Side-chain changes in a minibinder against a bacterial DUF4440 protein

The site on this bacterial DUF4440 domain-containing protein posed a problem of mixed chemistry. Its strands and flanking helices presented aromatic and aliphatic side chains interspersed with charged ones, so a binder had to cover greasy patches while accommodating groups that normally prefer water.

Target sequence: MDLAQKSDAEILAVATPIMDNLMDASTAIDYERHTRDFTERARSVLSEESLQSICEHYQSTKGFFAKREFVAAFRRPDSVAIVWRQQFTKQPGEFVAELILVQQGGKYLVDHVMVF

Starting minibinder, 93 residues: GKNAKNLSAKEMSKLFQEIVELAKGANDPKASKEEKEAAKNKIIQILKDNGFSDEDIDEVKSLLDKGDFSIKFLILIRLVFWFYFPGRLFYII

The predicted pose of the binder on its target:
Amino acid sequence: MDLAQKSDAEILAVATPIMDNLMDASTAIDYERHTRDFTERARSVLSEESLQSICEHYQSTKGFFAKREFVAAFRRPDSVAIVWRQQFTKQPGEFVAELILVQQGGKYLVDHVMVF
Amino acid sequence: GKNAKNLSAKEMSKLFQEIVELAKGANDPKASKEEKEAAKNKIIQILKDNGFSDEDIDEVKSLLDKGDFSIKFLILIRLVFWFYFPGRLFYII
Repeated sequence: MDLAQKSDAEILAVATPIMDNLMDASTAIDYERHTRDFTERARSVLSEESLQSICEHYQSTKGFFAKREFVAAFRRPDSVAIVWRQQFTKQPGEFVAELILVQQGGKYLVDHVMVF
Repeated sequence: GKNAKNLSAKEMSKLFQEIVELAKGANDPKASKEEKEAAKNKIIQILKDNGFSDEDIDEVKSLLDKGDFSIKFLILIRLVFWFYFPGRLFYII
């Protein structure tokens, strides 16, 4: 299935469970679960030590992920970026959560995830 | 000068983070009109100095001229960077 040709609802049906896993695994600081759906490129960028350091820092300063509200999906021929408003439990204000999915070998893989 | 398409992942990440910090500072309720204007000018200059296209700069400037440094701006600037970087920025805060 080509995500670039799908509606927002169809994209979210794929993206939401992937993002739920990424966030849950980040909360648990579970590297294997967090990188479960990563492309090889994304795996090469994120080490277990880096994930632990990143997670410990945001948890100490911002707390944990709270409400996540869909904003938009942006389509490229070979990828889609999905954007949400993200809140945290300790630090007020809005953050951007972004997921980029690519399709490889009939699978939807995570090529990028970031909160800023 | 520079062409943004030739920037490394590390260079792109640094520029992106710098722009995000400027925008969050300008979005502070305590930021003066002068501080917002200075942040706008710095963001535009960063994009110019690093070879972003006039079309992308104009789109960013259109939003900043309205004084918008909020989540809408952050999304726009991330999308602009996505156009230039086939190898993607990657981190979780």

All structures and outcomes here were computed, and none was measured in an assay. At the start, the binder laid its fourth helix across the target's strands, with its first helix and C-terminal loop also making contact. Each design was compared with the parent sequence, meaning the best one up to that point.

The first design changed lysine 24 to histidine in the binder's first helix, where the lysine only grazed target Phe95 and Phe116. It was a far better predicted binder and became the parent sequence. His24 settled against Phe95, while binder Val20 gained contact with target Phe116 and binder Tyr91 with target Leu51. Binder Arg78 lost contact with target His112. A compact ring probably suited the aromatic patch better than a flexible, charged chain.

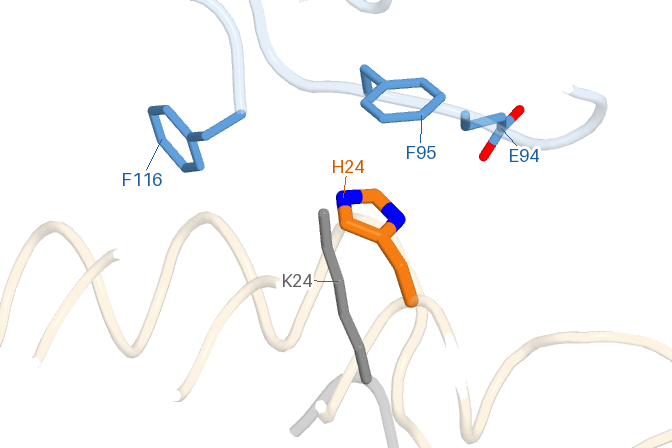
Lysine 24 to histidine, with the old side chain in gray, the new one in orange, and target Glu94, Phe95 and Phe116 in blue. These views use one predicted model apiece and draw its polar contacts as dashes; the description keeps to bonds found in a majority of the models.

In the fourth helix, isoleucine 71 to valine was combined with arginine 78 to valine. Ile71 had touched target Arg85 and Val96, while Arg78 lay along target Met114 and Phe116 and formed a salt bridge with Glu98. The pair underperformed badly in silico, and the binder could not be placed reliably. Both changes shortened interface side chains, and this design alone could not separate their effects.

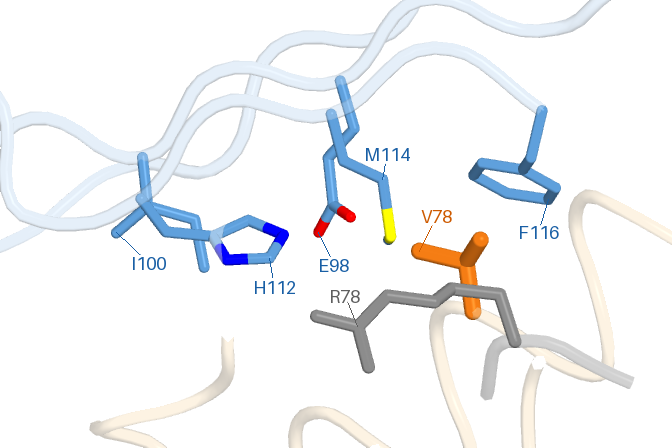
Arginine 78 to valine, beside target Glu98, Met114 and Phe116.

Another design paired histidine 24 to tyrosine with arginine 88 to alanine. His24 had rested on target Phe95. Arg88, in the binder's loop, touched target Ile100 and His112 and formed a salt bridge with Asp111, but also sat near the like charge of target Arg41. The result was a much poorer predicted binder. Ala88 met target Ala42 and Val45, Tyr24 only brushed target Phe95 and Phe116, and binder Val20 came away from Phe116. A poor fit of the larger ring, the lost salt bridge, or both could have been responsible.

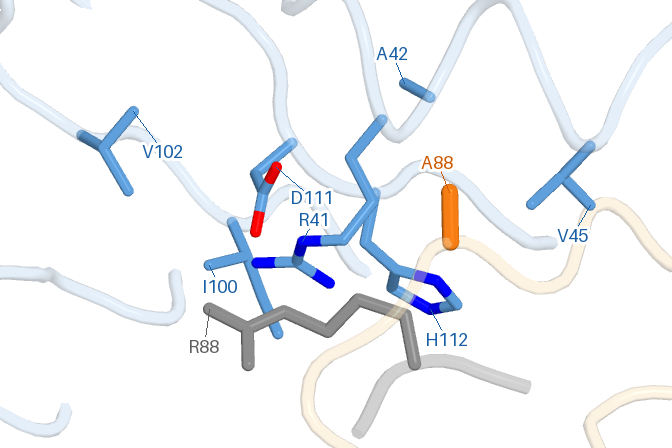
Arginine 88 to alanine, among target Arg41, Ala42, Val45, Asp111 and His112.

Changing arginine 78 to histidine replaced the side chain that spanned target Glu98, Met114 and Phe116. This design underperformed the parent sequence by a wide margin in silico, with no dependable binding arrangement. Histidine is shorter, stiffer and mostly neutral, and it probably could not follow the arginine's path across the strands.

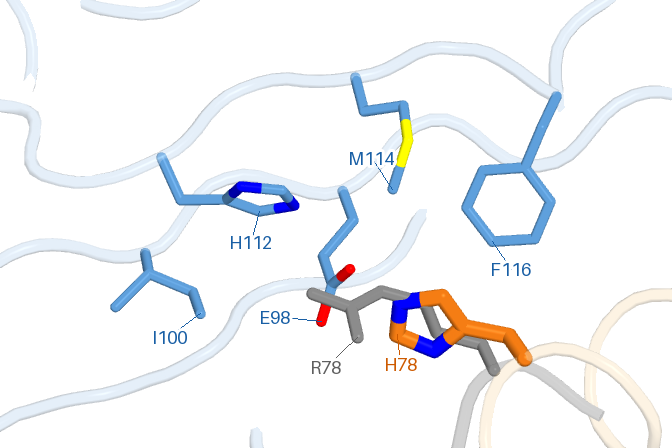
Arginine 78 to histidine, near target Glu98, His112, Met114 and Phe116.

Arginine 78 to valine was then made alone, at the same contact with target Glu98, Met114 and Phe116. It gave a far poorer predicted binder whose position on the target was uncertain. This change was therefore enough to cause a large loss without Val71, plausibly because a short, branched side chain left a gap.

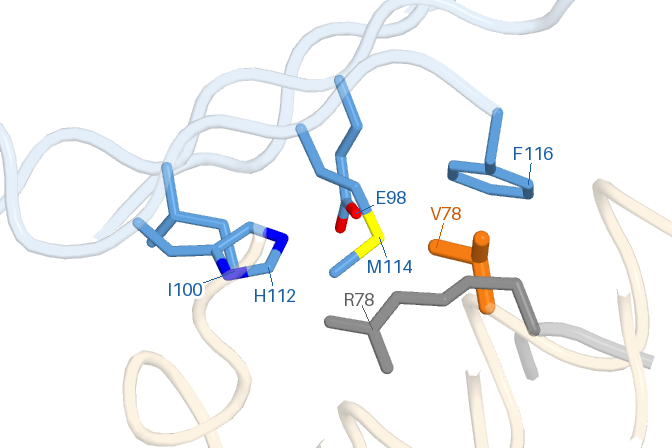
Arginine 78 to valine, with target Glu98, Ile100, His112, Met114 and Phe116.

Valine 20 to methionine came together with tyrosine 91 to tryptophan. Val20 had touched target Phe116, while Tyr91, in the loop, hydrogen-bonded to target His34 and nestled among Leu46, Leu51, Ile54 and Val113. The design underperformed in silico. Met20 still reached Phe116, but Trp91 kept only Ile54. Binder Ile92 gained contact with target Val113 and lost a backbone hydrogen bond to Val115. The bulkier ring may have unseated the loop, though the methionine could also have contributed.

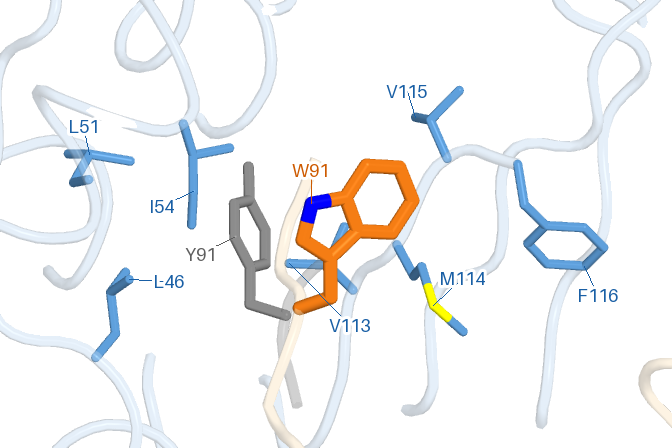
Tyrosine 91 to tryptophan, among target Leu46, Leu51, Ile54 and Val113.

In the first helix, phenylalanine 16 to methionine replaced a ring that lay against target Met114 and Phe116. This was a much poorer predicted binder, and no trustworthy complex emerged. Since methionine is also hydrophobic, the ring's broad, rigid face was probably what mattered.

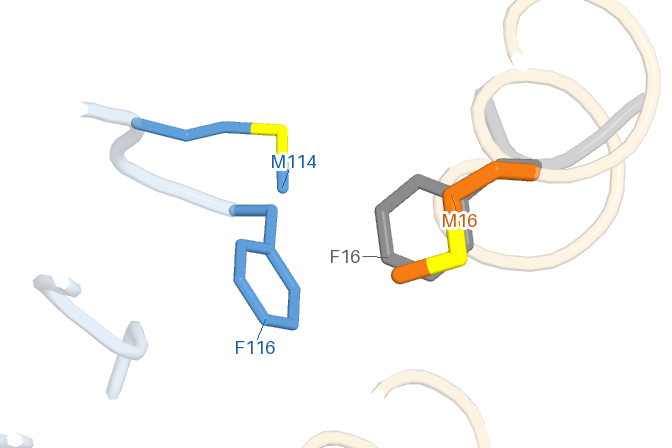
Phenylalanine 16 to methionine, beside target Met114 and Phe116.

The next design combined valine 20 to phenylalanine with leucine 74 to phenylalanine. Both original residues touched target Phe116, and Leu74 also reached target Val96 from the fourth helix. In silico it underperformed severely, leaving the binding geometry unresolved. The added rings may have crowded Phe116, although neither change was tested alone.

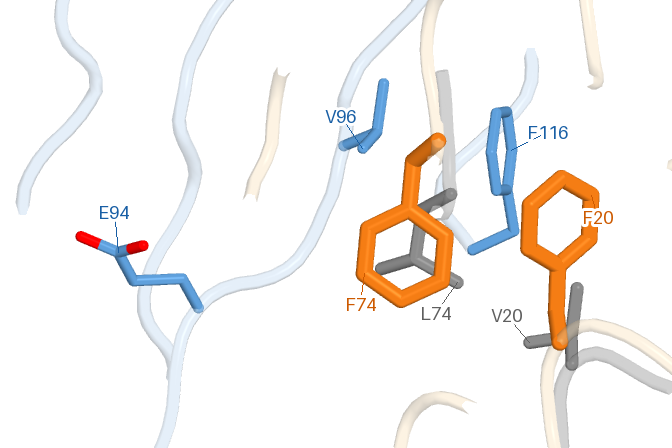
Leucine 74 and valine 20, each changed to phenylalanine, with target Glu94, Val96 and Phe116.

Histidine 24 to isoleucine put an aliphatic side chain where the ring had met target Phe95. The outcome was a far poorer predicted binder with no reliable placement. Taken with the lysine result, this suggested that the position favored histidine's flat shape or polarity over simple greasiness.

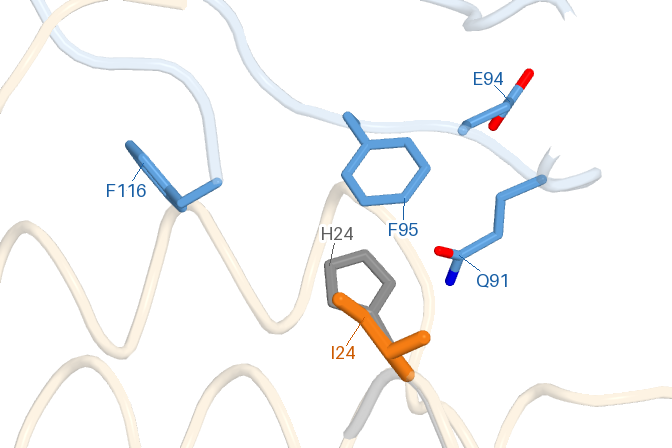
Histidine 24 to isoleucine, with the variant laid onto the earlier design's pose, near target Gln91, Glu94, Phe95 and Phe116.

Valine 20 to tryptophan enlarged a small side chain that touched target Phe116. The design underperformed heavily in silico, and its contacts could not be assigned with confidence. The indole was probably too large for the space between the first helix and the target.

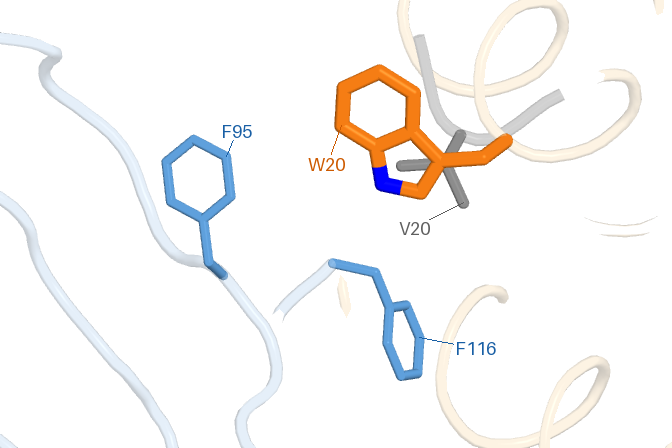
Valine 20 to tryptophan, next to target Phe95 and Phe116.

With leucine 74 to proline, the change fell on the fourth helix's contact with target Val96 and Phe116. It produced a much poorer predicted binder. Pro74 retained only Phe116, and binder Val20, Ile71 and Ile75 lost target Phe116, Arg85 and Val83, respectively. New contacts in the binder's loop did not compensate. Proline lacks the backbone amide hydrogen that a helix uses, so a local distortion may have spread across the interface.

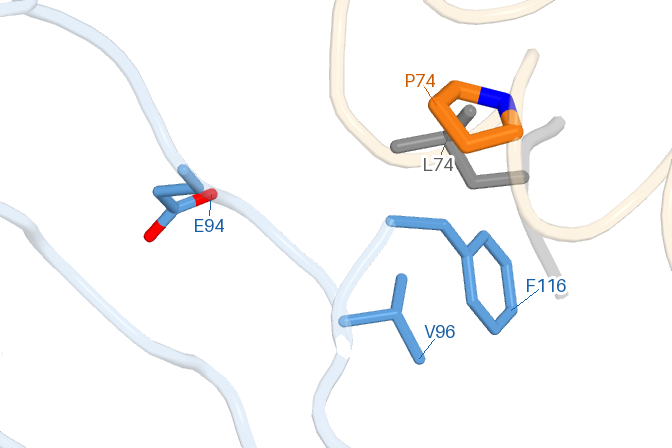
Leucine 74 to proline, facing target Glu94, Val96 and Phe116.

Arginine 78 to methionine removed the charge from the residue that paired with target Glu98 and touched Met114 and Phe116. This design outperformed the parent sequence in silico and replaced it. Met78 still lay against Glu98 and Phe116, without the salt bridge. Binder Ile75 and Trp82 both gained target Phe74, and Trp82 made a backbone hydrogen bond to target Arg76, while binder Tyr91 lost target Leu51. Given the valine and histidine results, a long, flexible chain seemed more important here than charge.

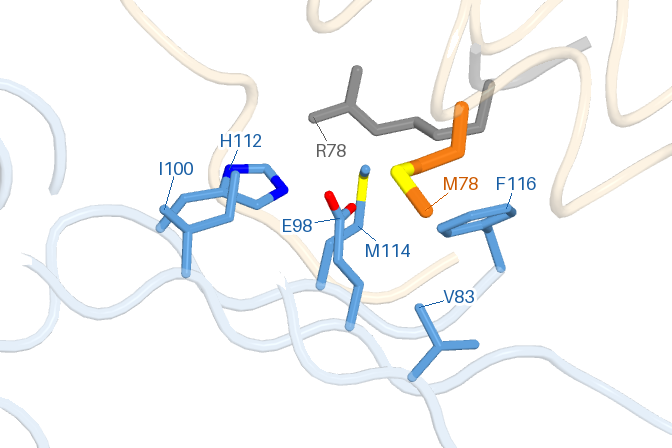
Arginine 78 to methionine, with target Val83, Glu98, Met114 and Phe116.

On the parent sequence carrying His24 and Met78, valine 20 to lysine altered the contact with target Phe116. It was a far poorer predicted binder and had no well-defined position on the target. Burying a charge beside the ring was probably costly, and the extra length may have added to the trouble.

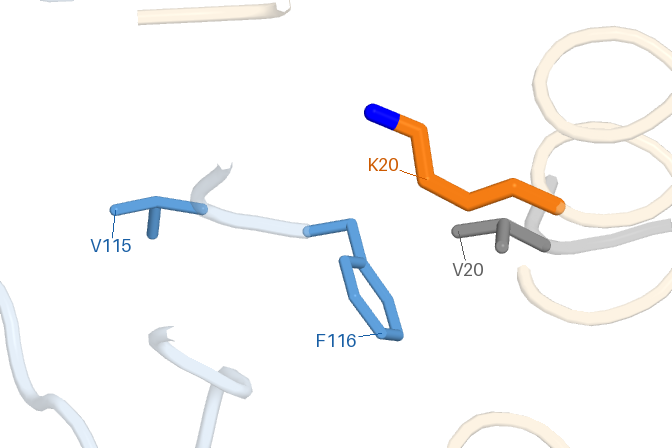
Valine 20 to lysine, near target Val115 and Phe116.

In the loop, isoleucine 92 to asparagine replaced a residue that leaned on target Val115. The design performed about the same in silico and was not carried forward. Asn92 merely skimmed target Ile54 and Val113, but binder Ile93 gained a backbone hydrogen bond to target His34 and contact with Phe65. The tail may have rearranged enough to offset the loss.

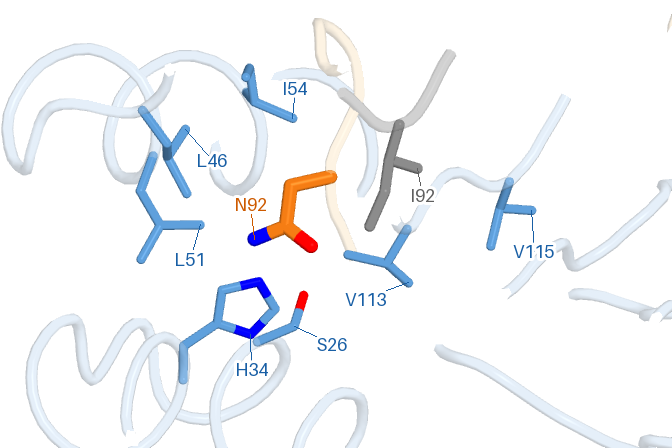
Isoleucine 92 to asparagine, among target His34, Ile54, Val113 and Val115.

Leucine 79 to valine shortened a fourth-helix residue resting on target Phe74. This made a poorer predicted binder. Val79 still touched Phe74, but binder Ile75 no longer did, and binder Arg88 came close to target Arg41. Valine's shorter reach and weaker preference for helices may have loosened the packing.

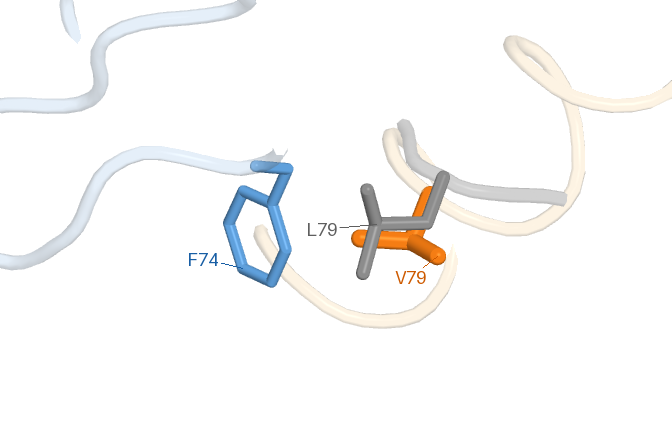
Leucine 79 to valine, beside target Phe74.

Methionine 78 to arginine was paired with arginine 88 to proline. Met78 had touched target Glu98 and Phe116, and Arg88 had touched target Ile100 and His112. The combination was a better predicted binder and became the parent sequence. Arg78 recovered the Glu98 salt bridge and its contact with target Met114, while Pro88 tucked against target Arg41, Ala42, Val45 and His112. Only Pro88 distinguished this design from the earlier, lower-ranked parent sequence with His24 and Arg78, which pointed to proline as the useful change. It probably removed repulsion near Arg41 and stiffened the loop.

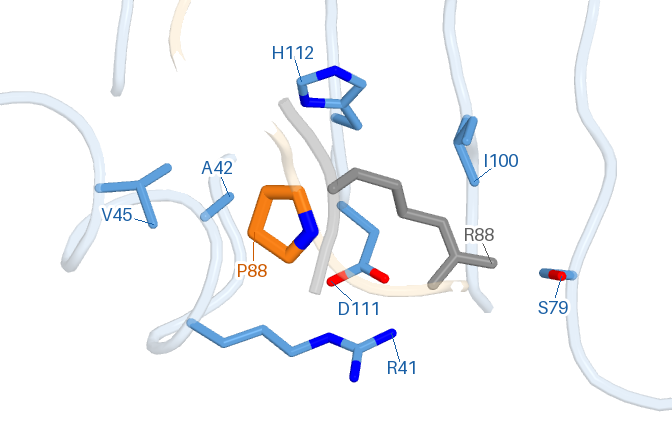
Arginine 88 to proline, among target Arg41, Ala42, Val45 and His112.

That design was the best overall and a far better predicted binder than the start, with a confidently modelled interface. It carried lysine 24 to histidine and arginine 88 to proline.

Final sequence: GKNAKNLSAKEMSKLFQEIVELAHGANDPKASKEEKEAAKNKIIQILKDNGFSDEDIDEVKSLLDKGDFSIKFLILIRLVFWFYFPGPLFYII

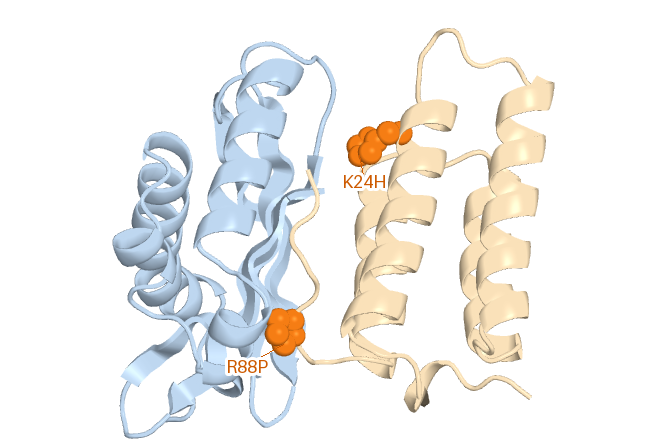
The whole final complex, with the target in pale blue, the binder in pale orange and the side chains that differ from the start as orange spheres.

The predictions favored a closely fitted hydrophobic cluster around target Phe116, built from the binder's aromatic Phe16, small Val20 and aliphatic Leu74, with His24 against target Phe95. Binder Ile71, Ile75, Leu79 and Trp82 covered the adjoining strands. Position 78 called for a long, flexible side chain reaching target Glu98, either arginine or methionine, although methionine was never tried alongside Pro88. In the binder's loop, the predictions favored proline at 88 and, less certainly, tyrosine at 91, while 92 tolerated a polar residue. They argued against great bulk or a positive charge at 20, methionine at 16, isoleucine at 24, shorter side chains at 78 or 79, and proline within the helix at 74.